# Designing a minibinder against a winged helix-turn-helix domain

The chemical problem at this site was to cover a nonpolar patch of valines and alanines lying among lysines, arginines and polar amides. A binder had to exclude water from the patch without burying those neighbours unpaired. The target was a winged helix-turn-helix domain-containing protein from Stenotrophomonas, and the binder a helical protein of 91 residues.

Target sequence: MSGGNIALDGLLAVADGRRVKLSPAEAKVLARLIRAGGATVLLATLADALHGAEAARPKSNVAQVVICRLRQKLAAFPGHRIESIRGLGYRLHLPVGPQA

Starting binder: PSIEEQLSPEAVEMLRRMYEFLGPRFIKRKVRRFLKALDNDEEYSLIEKYANELPELVEEAIKELGLKFPEDFDNVGEVLGAFVVFVEERQ

Predicted starting complex, target first:
Amino acid sequence: MSGGNIALDGLLAVADGRRVKLSPAEAKVLARLIRAGGATVLLATLADALHGAEAARPKSNVAQVVICRLRQKLAAFPGHRIESIRGLGYRLHLPVGPQA
Amino acid sequence: PSIEEQLSPEAVEMLRRMYEFLGPRFIKRKVRRFLKALDNDEEYSLIEKYANELPELVEEAIKELGLKFPEDFDNVGEVLGAFVVFVEERQ
């Protein structure tokens, strides 16, 4: 019923045989959310992931646009949701994976 | 699924009113330019230049229309994100 947790293969988001192509920005943000293991990732940290190095301009809304577009693509993966953590950032909710 | 299917009726109406207020042809061009730069992974300064034009427009629309934030949105940045997707879907 619930599927396995989403993973990245280059620009492809993959779970349970489903594959969805991501833009480079979407892949960068998703990778950072996956790396956090479901923990909250600060908005500034997501902005840094998009730019490859610490940005001089921390108040860009680029990350929030990417999150919203990524949410649209995550609709293909049951049990995955990006949650807004008020005043902090975002986290990726992962399904409980099957056990052996 | 469209952004409209994922939002409350109040949030969809907010986005629709902003879209009409700003002018569909105008805002579509602004959003297209920004998203093209973003999707092509252009230099950060160019992406940021185009991105920085949008919050003022969104905030002005919210102010001039007297819009209140529905529970769907935590802040202006989330409104902007949803609005960009809303406009993108109309390209």

All structures and outcomes here are predictions, with no affinity measurements behind them. Each mutant carried two replacements in the binder and was compared with the current lead, initially the starting design.

## Charged edges of the site

The first mutant was Asp41→Ser + Glu88→Val. Asp41, in a loop, lay against the target's Pro24 and formed a salt bridge with its Lys28, while Glu88 in helix 4 paired with its Arg69. The predicted effect was strongly negative. Neither new residue kept a steady contact, and the binder's Glu48 also lost the target's Arg57. Removing two acids from a basic surface probably cost charge complementarity.

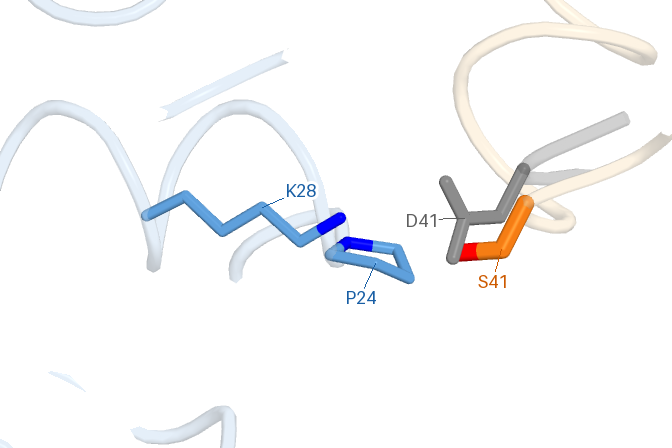
Asp41→Ser near the target's Pro24 and Lys28, with the old side chain gray, the new one orange and target residues blue. These views use one predicted model apiece and draw its polar contacts as dashes; the text counts only contacts that most of the models share.

In Phe26→Arg + Asp74→Glu, Phe26 of helix 2 had no steady target contact, whereas the loop residue Asp74 formed a salt bridge with the target's Arg86. This mutant was expected to enhance affinity and became the current lead. Glu74 gave up the salt bridge but lay against Arg86 and hydrogen-bonded to the target's Ser84 and Gly87 backbone. Arg26 made no steady contact, and the gain could not be assigned to either replacement.

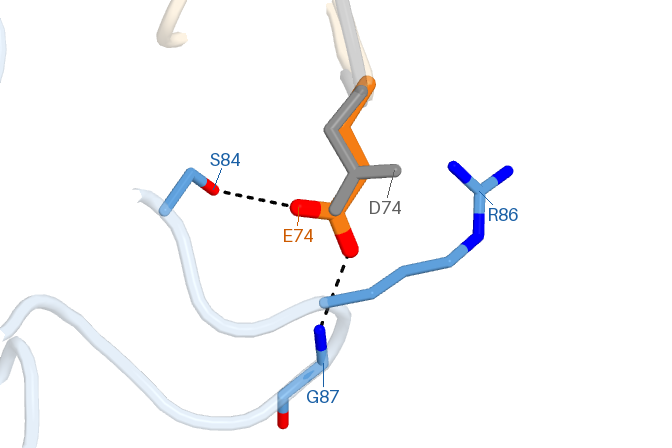
Asp74→Glu with the target's Ser84, Arg86 and Gly87.

## Helix 2 and the amino-terminal loop

Ser2→Leu + Leu38→Trp changed a loop residue that grazed the target's Gln72 and a helix 2 leucine nestled against its Ala25 and Val66. Predicted affinity fell sharply. Leu2 still only grazed Gln72. Trp38 kept Ala25 but exchanged Val66 for the target's Leu50, His51 and Val62, while the binder's Tyr44 lost Leu50 and Val62. The indole seemed too large, intruding on a neighbour's space.

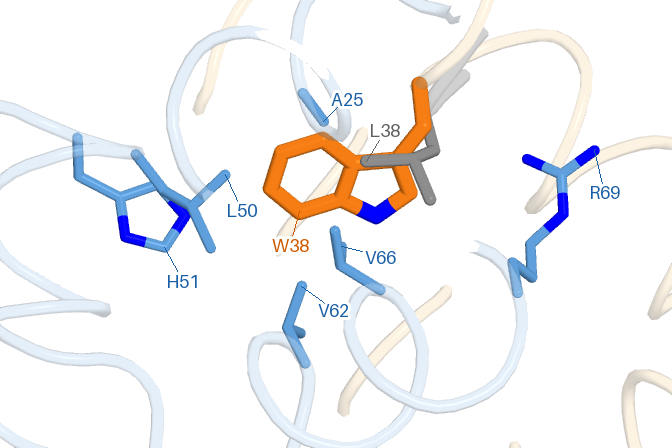
Leu38→Trp among the target's Ala25, Leu50, His51, Val62, Val66 and Arg69.

Next came Gln6→Trp + Asp39→Leu. Gln6 brushed the target's Arg71, Gln72 and Ala75, and Asp39 in helix 2 formed a salt bridge with its Arg69. The predicted effect was severely negative, and no reliable binding arrangement emerged. Losing a partner for Arg69 was a plausible cause, although the bulky tryptophan could also have contributed.

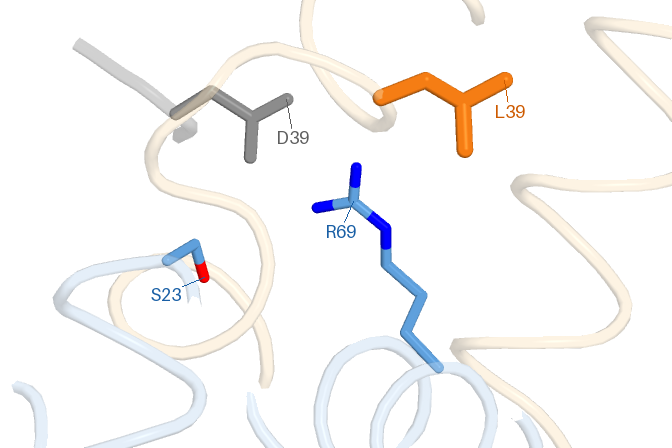
Asp39→Leu, overlaid on the earlier design's pose, near the target's Ser23 and Arg69.

Gln6→Glu + Pro55→Met altered the same glutamine and a helix 3 proline that scarcely reached the target's Asn61. The predicted effect was positive, making this the current lead. Glu6 only skimmed Gln72, but Met55 rested against Asn61, and the binder's Leu80 gained the target's Val65. Removing proline from a helix, or adding negative charge near a basic surface, might have helped.

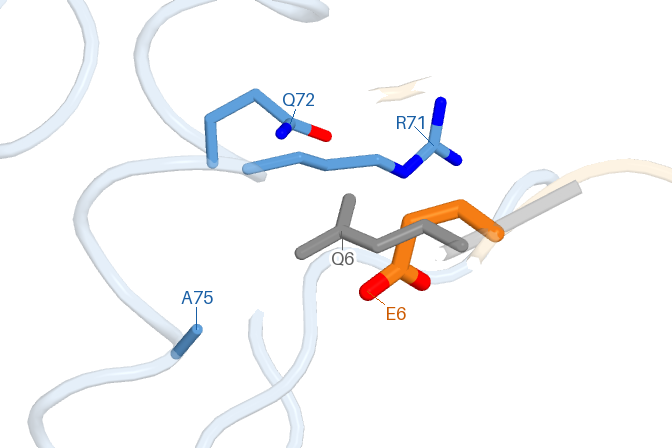
Gln6→Glu beside the target's Arg71, Gln72 and Ala75.

## Loops and polar margins

Glu71→Leu + Glu74→Asp combined a loop position lacking steady contacts with the glutamate touching the target's Ser84, Arg86 and Gly87. The predicted effect was neutral, so the lead stayed. Leu71 remained uninvolved. Asp74 kept the Ser84 hydrogen bond and traded the one to Gly87 for a salt bridge with Arg86, apparently an even exchange.

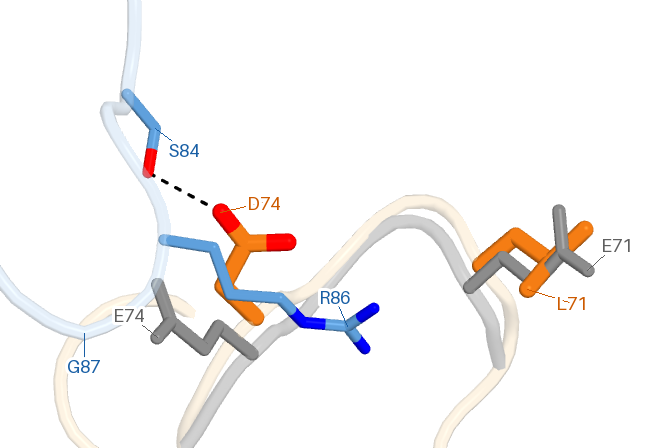
Glu74→Asp and Glu71→Leu, with the target's Ser84, Arg86 and Gly87.

Asp41→Phe + Met55→Gln replaced the acid paired with the target's Lys28 and the methionine against its Asn61. Expected affinity hardly moved. Phe41 covered the target's Pro24, Ala25 and Lys28, and Gln55 hydrogen-bonded to Asn61. Nonpolar contact may have compensated for the lost salt bridge, something the small serine tried earlier could not offer.

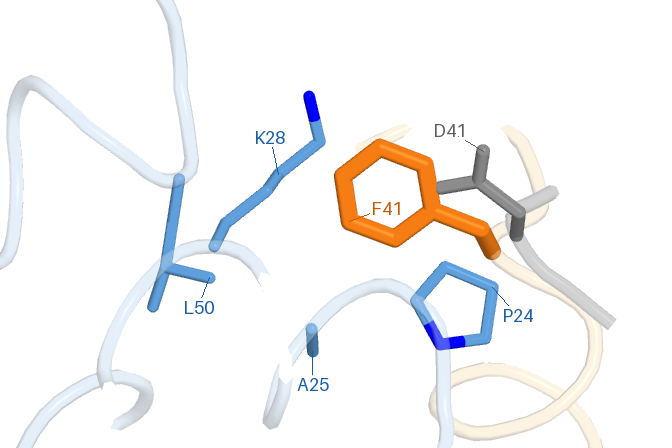
Asp41→Phe near the target's Pro24, Ala25, Lys28 and Leu50.

In Glu74→Asp + Val76→Ser, the glutamate facing the target's Ser84, Arg86 and Gly87 was shortened again, and a helix 4 valine without steady contacts became polar. No real change in affinity was predicted. Asp74 again paired with Arg86 and Ser76 stayed off the target, suggesting that either acid served at position 74.

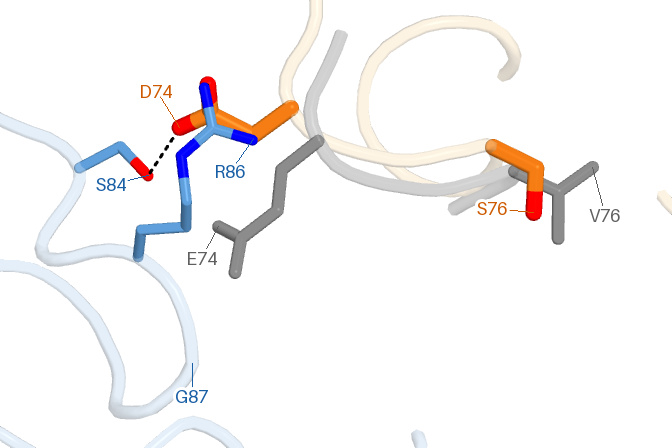
Glu74→Asp and Val76→Ser, with the target's Ser84, Arg86 and Gly87.

Ile3→Val + Glu78→Arg involved a loop isoleucine against the target's Gln72 and a helix 4 glutamate hydrogen-bonded to its Ser84 and Tyr90. The predicted effect was negligible. Val3 made only glancing contacts. Arg78 kept a hydrogen bond to Ser84 and lay against Tyr90, perhaps offsetting its approach to the target's like-charged Arg71.

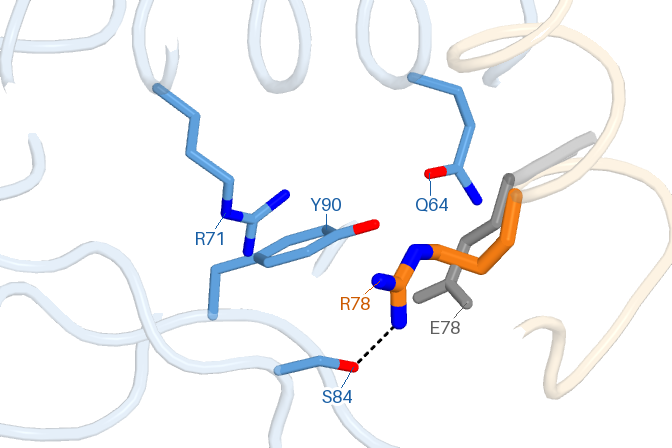
Glu78→Arg among the target's Gln64, Arg71, Ser84 and Tyr90.

## The valine patch and its surroundings

Phe34→Trp + Glu71→Gln enlarged the helix 2 ring resting on the target's Val65 and neutralized a loop acid without steady contacts. This pair was expected to reduce affinity. Trp34 reached the target's Val62 as well, and the Gln71 backbone hydrogen-bonded to its Arg86, but the binder's Asp41 lost its salt bridge to Lys28. The larger ring may have shifted the fit.

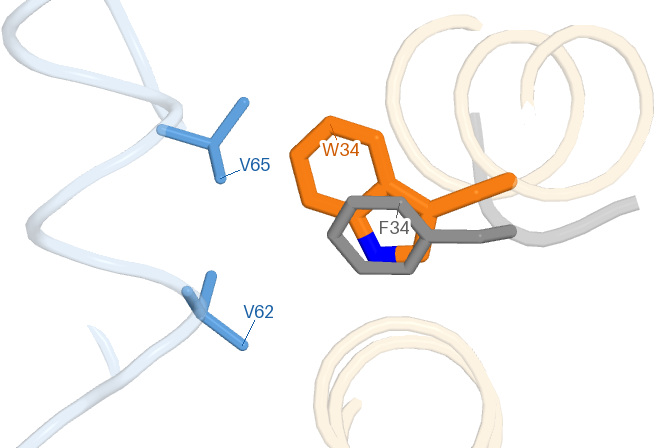
Phe34→Trp against the target's Val62 and Val65.

Met55→Gln + Arg90→Gln changed the methionine against the target's Asn61 and a helix 4 arginine with no steady partner. Predicted affinity stayed level. Gln90 made no steady contact either. Gln55 hydrogen-bonded to Asn61 while the binder's Ala51 lost the target's Asn61 and Val62, so polar gains seemingly balanced lost packing.

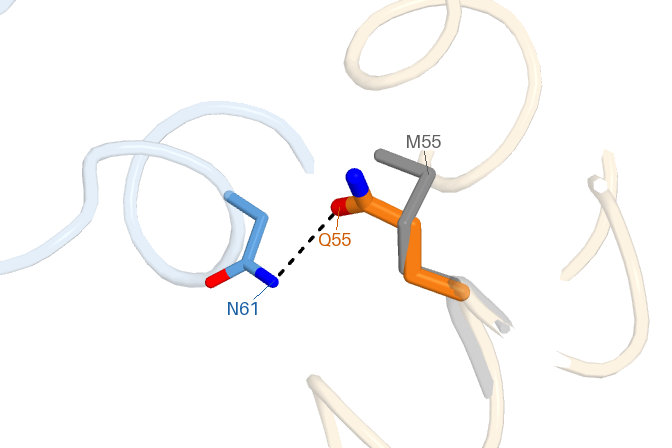
Met55→Gln beside the target's Asn61.

Leu38→Trp + Leu80→Tyr put aromatics in place of two leucines, the first against the target's Ala25 and Val66, the second, in helix 4, against its Asn61 and Val65. The predicted effect was strongly negative, with no dependable model of the complex. Crowding was the likely cause, consistent with the other Trp38 mutant, though Tyr80's share remained unknown.

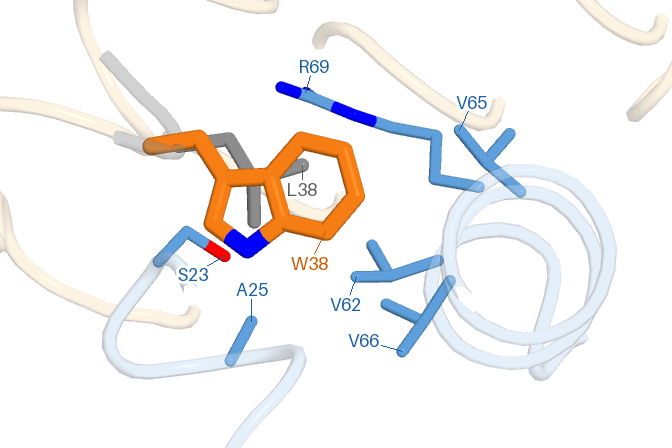
Leu38→Trp with the target's Ser23, Ala25, Val62, Val65, Val66 and Arg69.

For Glu6→Phe + Met55→Gln, the old residues skimmed the target's Gln72 and rested on its Asn61, respectively. The mutant was expected neither to enhance nor to reduce affinity. Phe6 settled against Gln72, and Gln55 again hydrogen-bonded to Asn61. Both positions appeared to accept polar or nonpolar side chains.

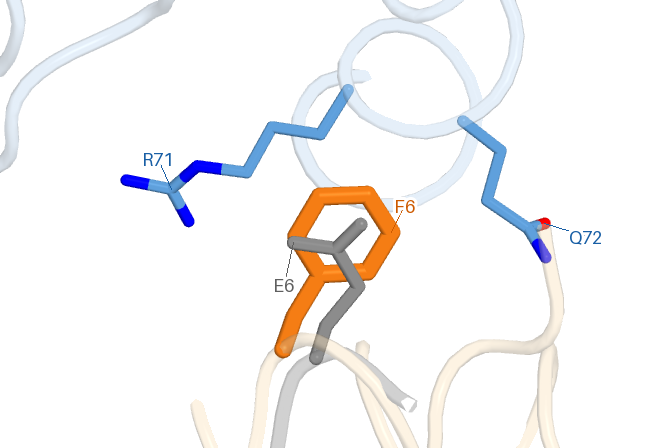
Glu6→Phe near the target's Arg71 and Gln72.

## The loop facing the target's Arg86

Glu74→Asp + Asn75→Thr altered the glutamate touching the target's Ser84, Arg86 and Gly87, plus an asparagine that just reached its Gln64. The predicted effect was again neutral. Both new residues touched the target only lightly, and the binder's Glu78 lost its hydrogen bond to Tyr90. These polar contacts probably contributed little.

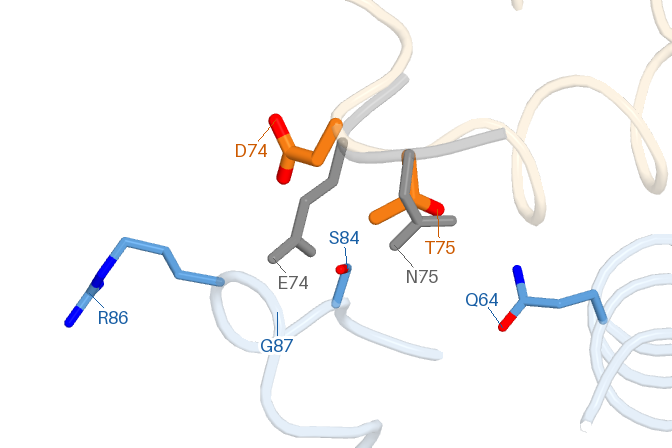
Glu74→Asp and Asn75→Thr, with the target's Gln64, Ser84, Arg86 and Gly87.

Glu74→Ile + Asn75→Gly removed the polar side chains from those same positions. Expected affinity was essentially unchanged. Ile74 leaned on the target's Ser84 and Arg86, Gly75 had no steady contact, and the binder's Glu78 gained a salt bridge with the target's Arg71. An acid at position 74 therefore seemed dispensable.

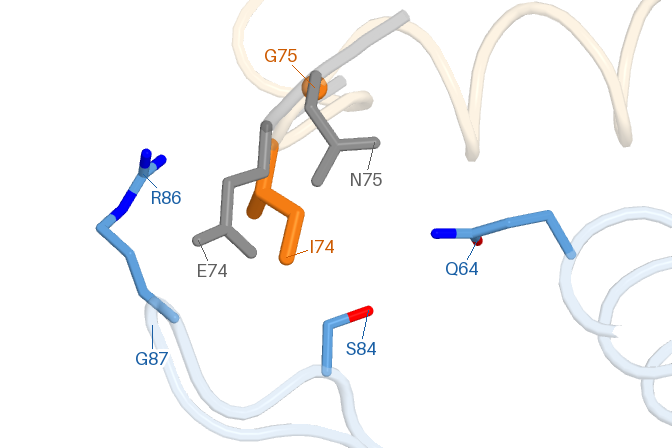
Glu74→Ile and Asn75→Gly, with the target's Gln64, Ser84, Arg86 and Gly87.

## Around the target's Asn61, Val65 and Arg69

Asp39→Lys + Glu88→Ile replaced both acids paired with the target's Arg69. The predicted effect was negative. Lys39 merely brushed the target's Pro24, and although Ile88 lay against Arg69, the binder's Leu35 and Val85 lost contact with it. The arginine was left without a salt bridge, which probably explained the decline.

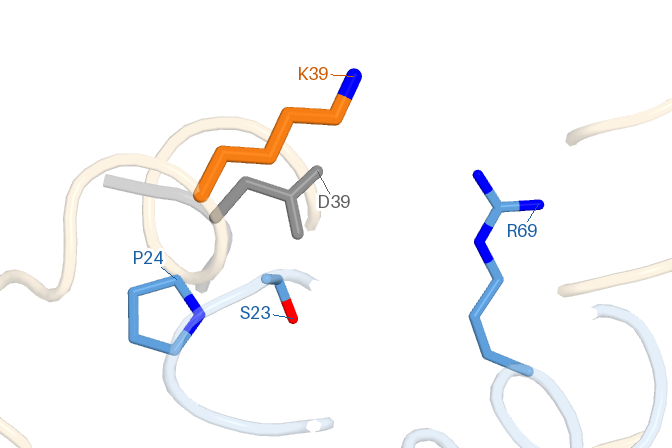
Asp39→Lys near the target's Ser23, Pro24 and Arg69.

Phe34→Tyr + Asn52→Leu changed the ring on the target's Val65 and a helix 3 asparagine hydrogen-bonded to its Asn61. The mutant was expected to reduce affinity greatly. Tyr34 still touched Val65, but Leu52 had no steady contact, and the binder's Ala51 lost the target's Asn61 and Val62. Either the missing hydrogen bond or a hydroxyl in nonpolar surroundings could have been responsible.

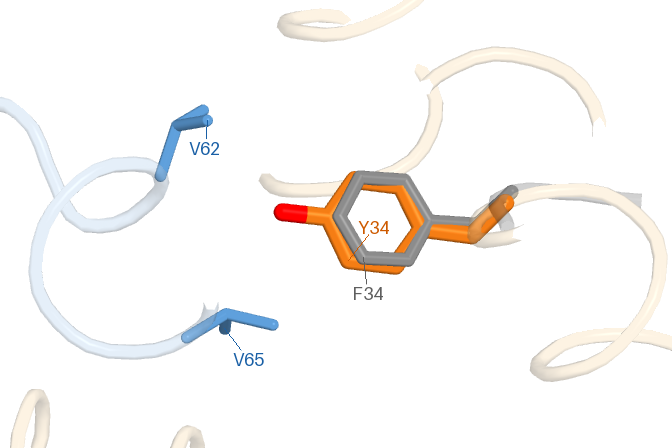
Phe34→Tyr against the target's Val62 and Val65.

## The whole interface

The best design carried Gln6→Glu + Phe26→Arg + Pro55→Met + Asp74→Glu. Its interface was modelled confidently, and it was predicted to bind far better than the start. Because changing position 74 again made little difference, Arg26 may have helped indirectly, but it was never tested alone.

Final binder: PSIEEELSPEAVEMLRRMYEFLGPRRIKRKVRRFLKALDNDEEYSLIEKYANELMELVEEAIKELGLKFPEDFENVGEVLGAFVVFVEERQ

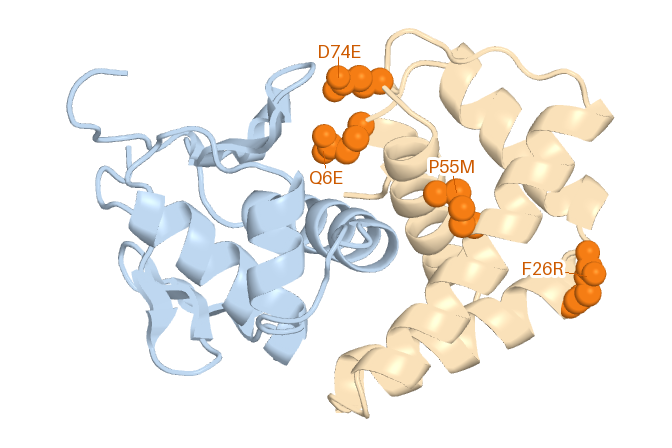
The final complex, with the target pale blue, the binder pale orange and side chains differing from the start as orange spheres.

The predictions favored a closely fitted nonpolar centre, with the binder's Phe34, Leu38, Tyr44, Ile47, Leu80 and Val84 covering the target's Ala25, Val62, Val65 and Val66. They also favored acids at binder positions 39 and 88 for the target's Arg69, and keeping Asn52 as a hydrogen-bond partner for its Asn61. Binder position 41 accepted an acid or an aromatic ring beside the target's Lys28, while positions 6, 55, 74, 75 and 78 tolerated varied chemistry. With the caveat that replacements came in pairs, the changes to avoid were larger side chains at positions 34, 38 and 80, and loss of either acid facing Arg69.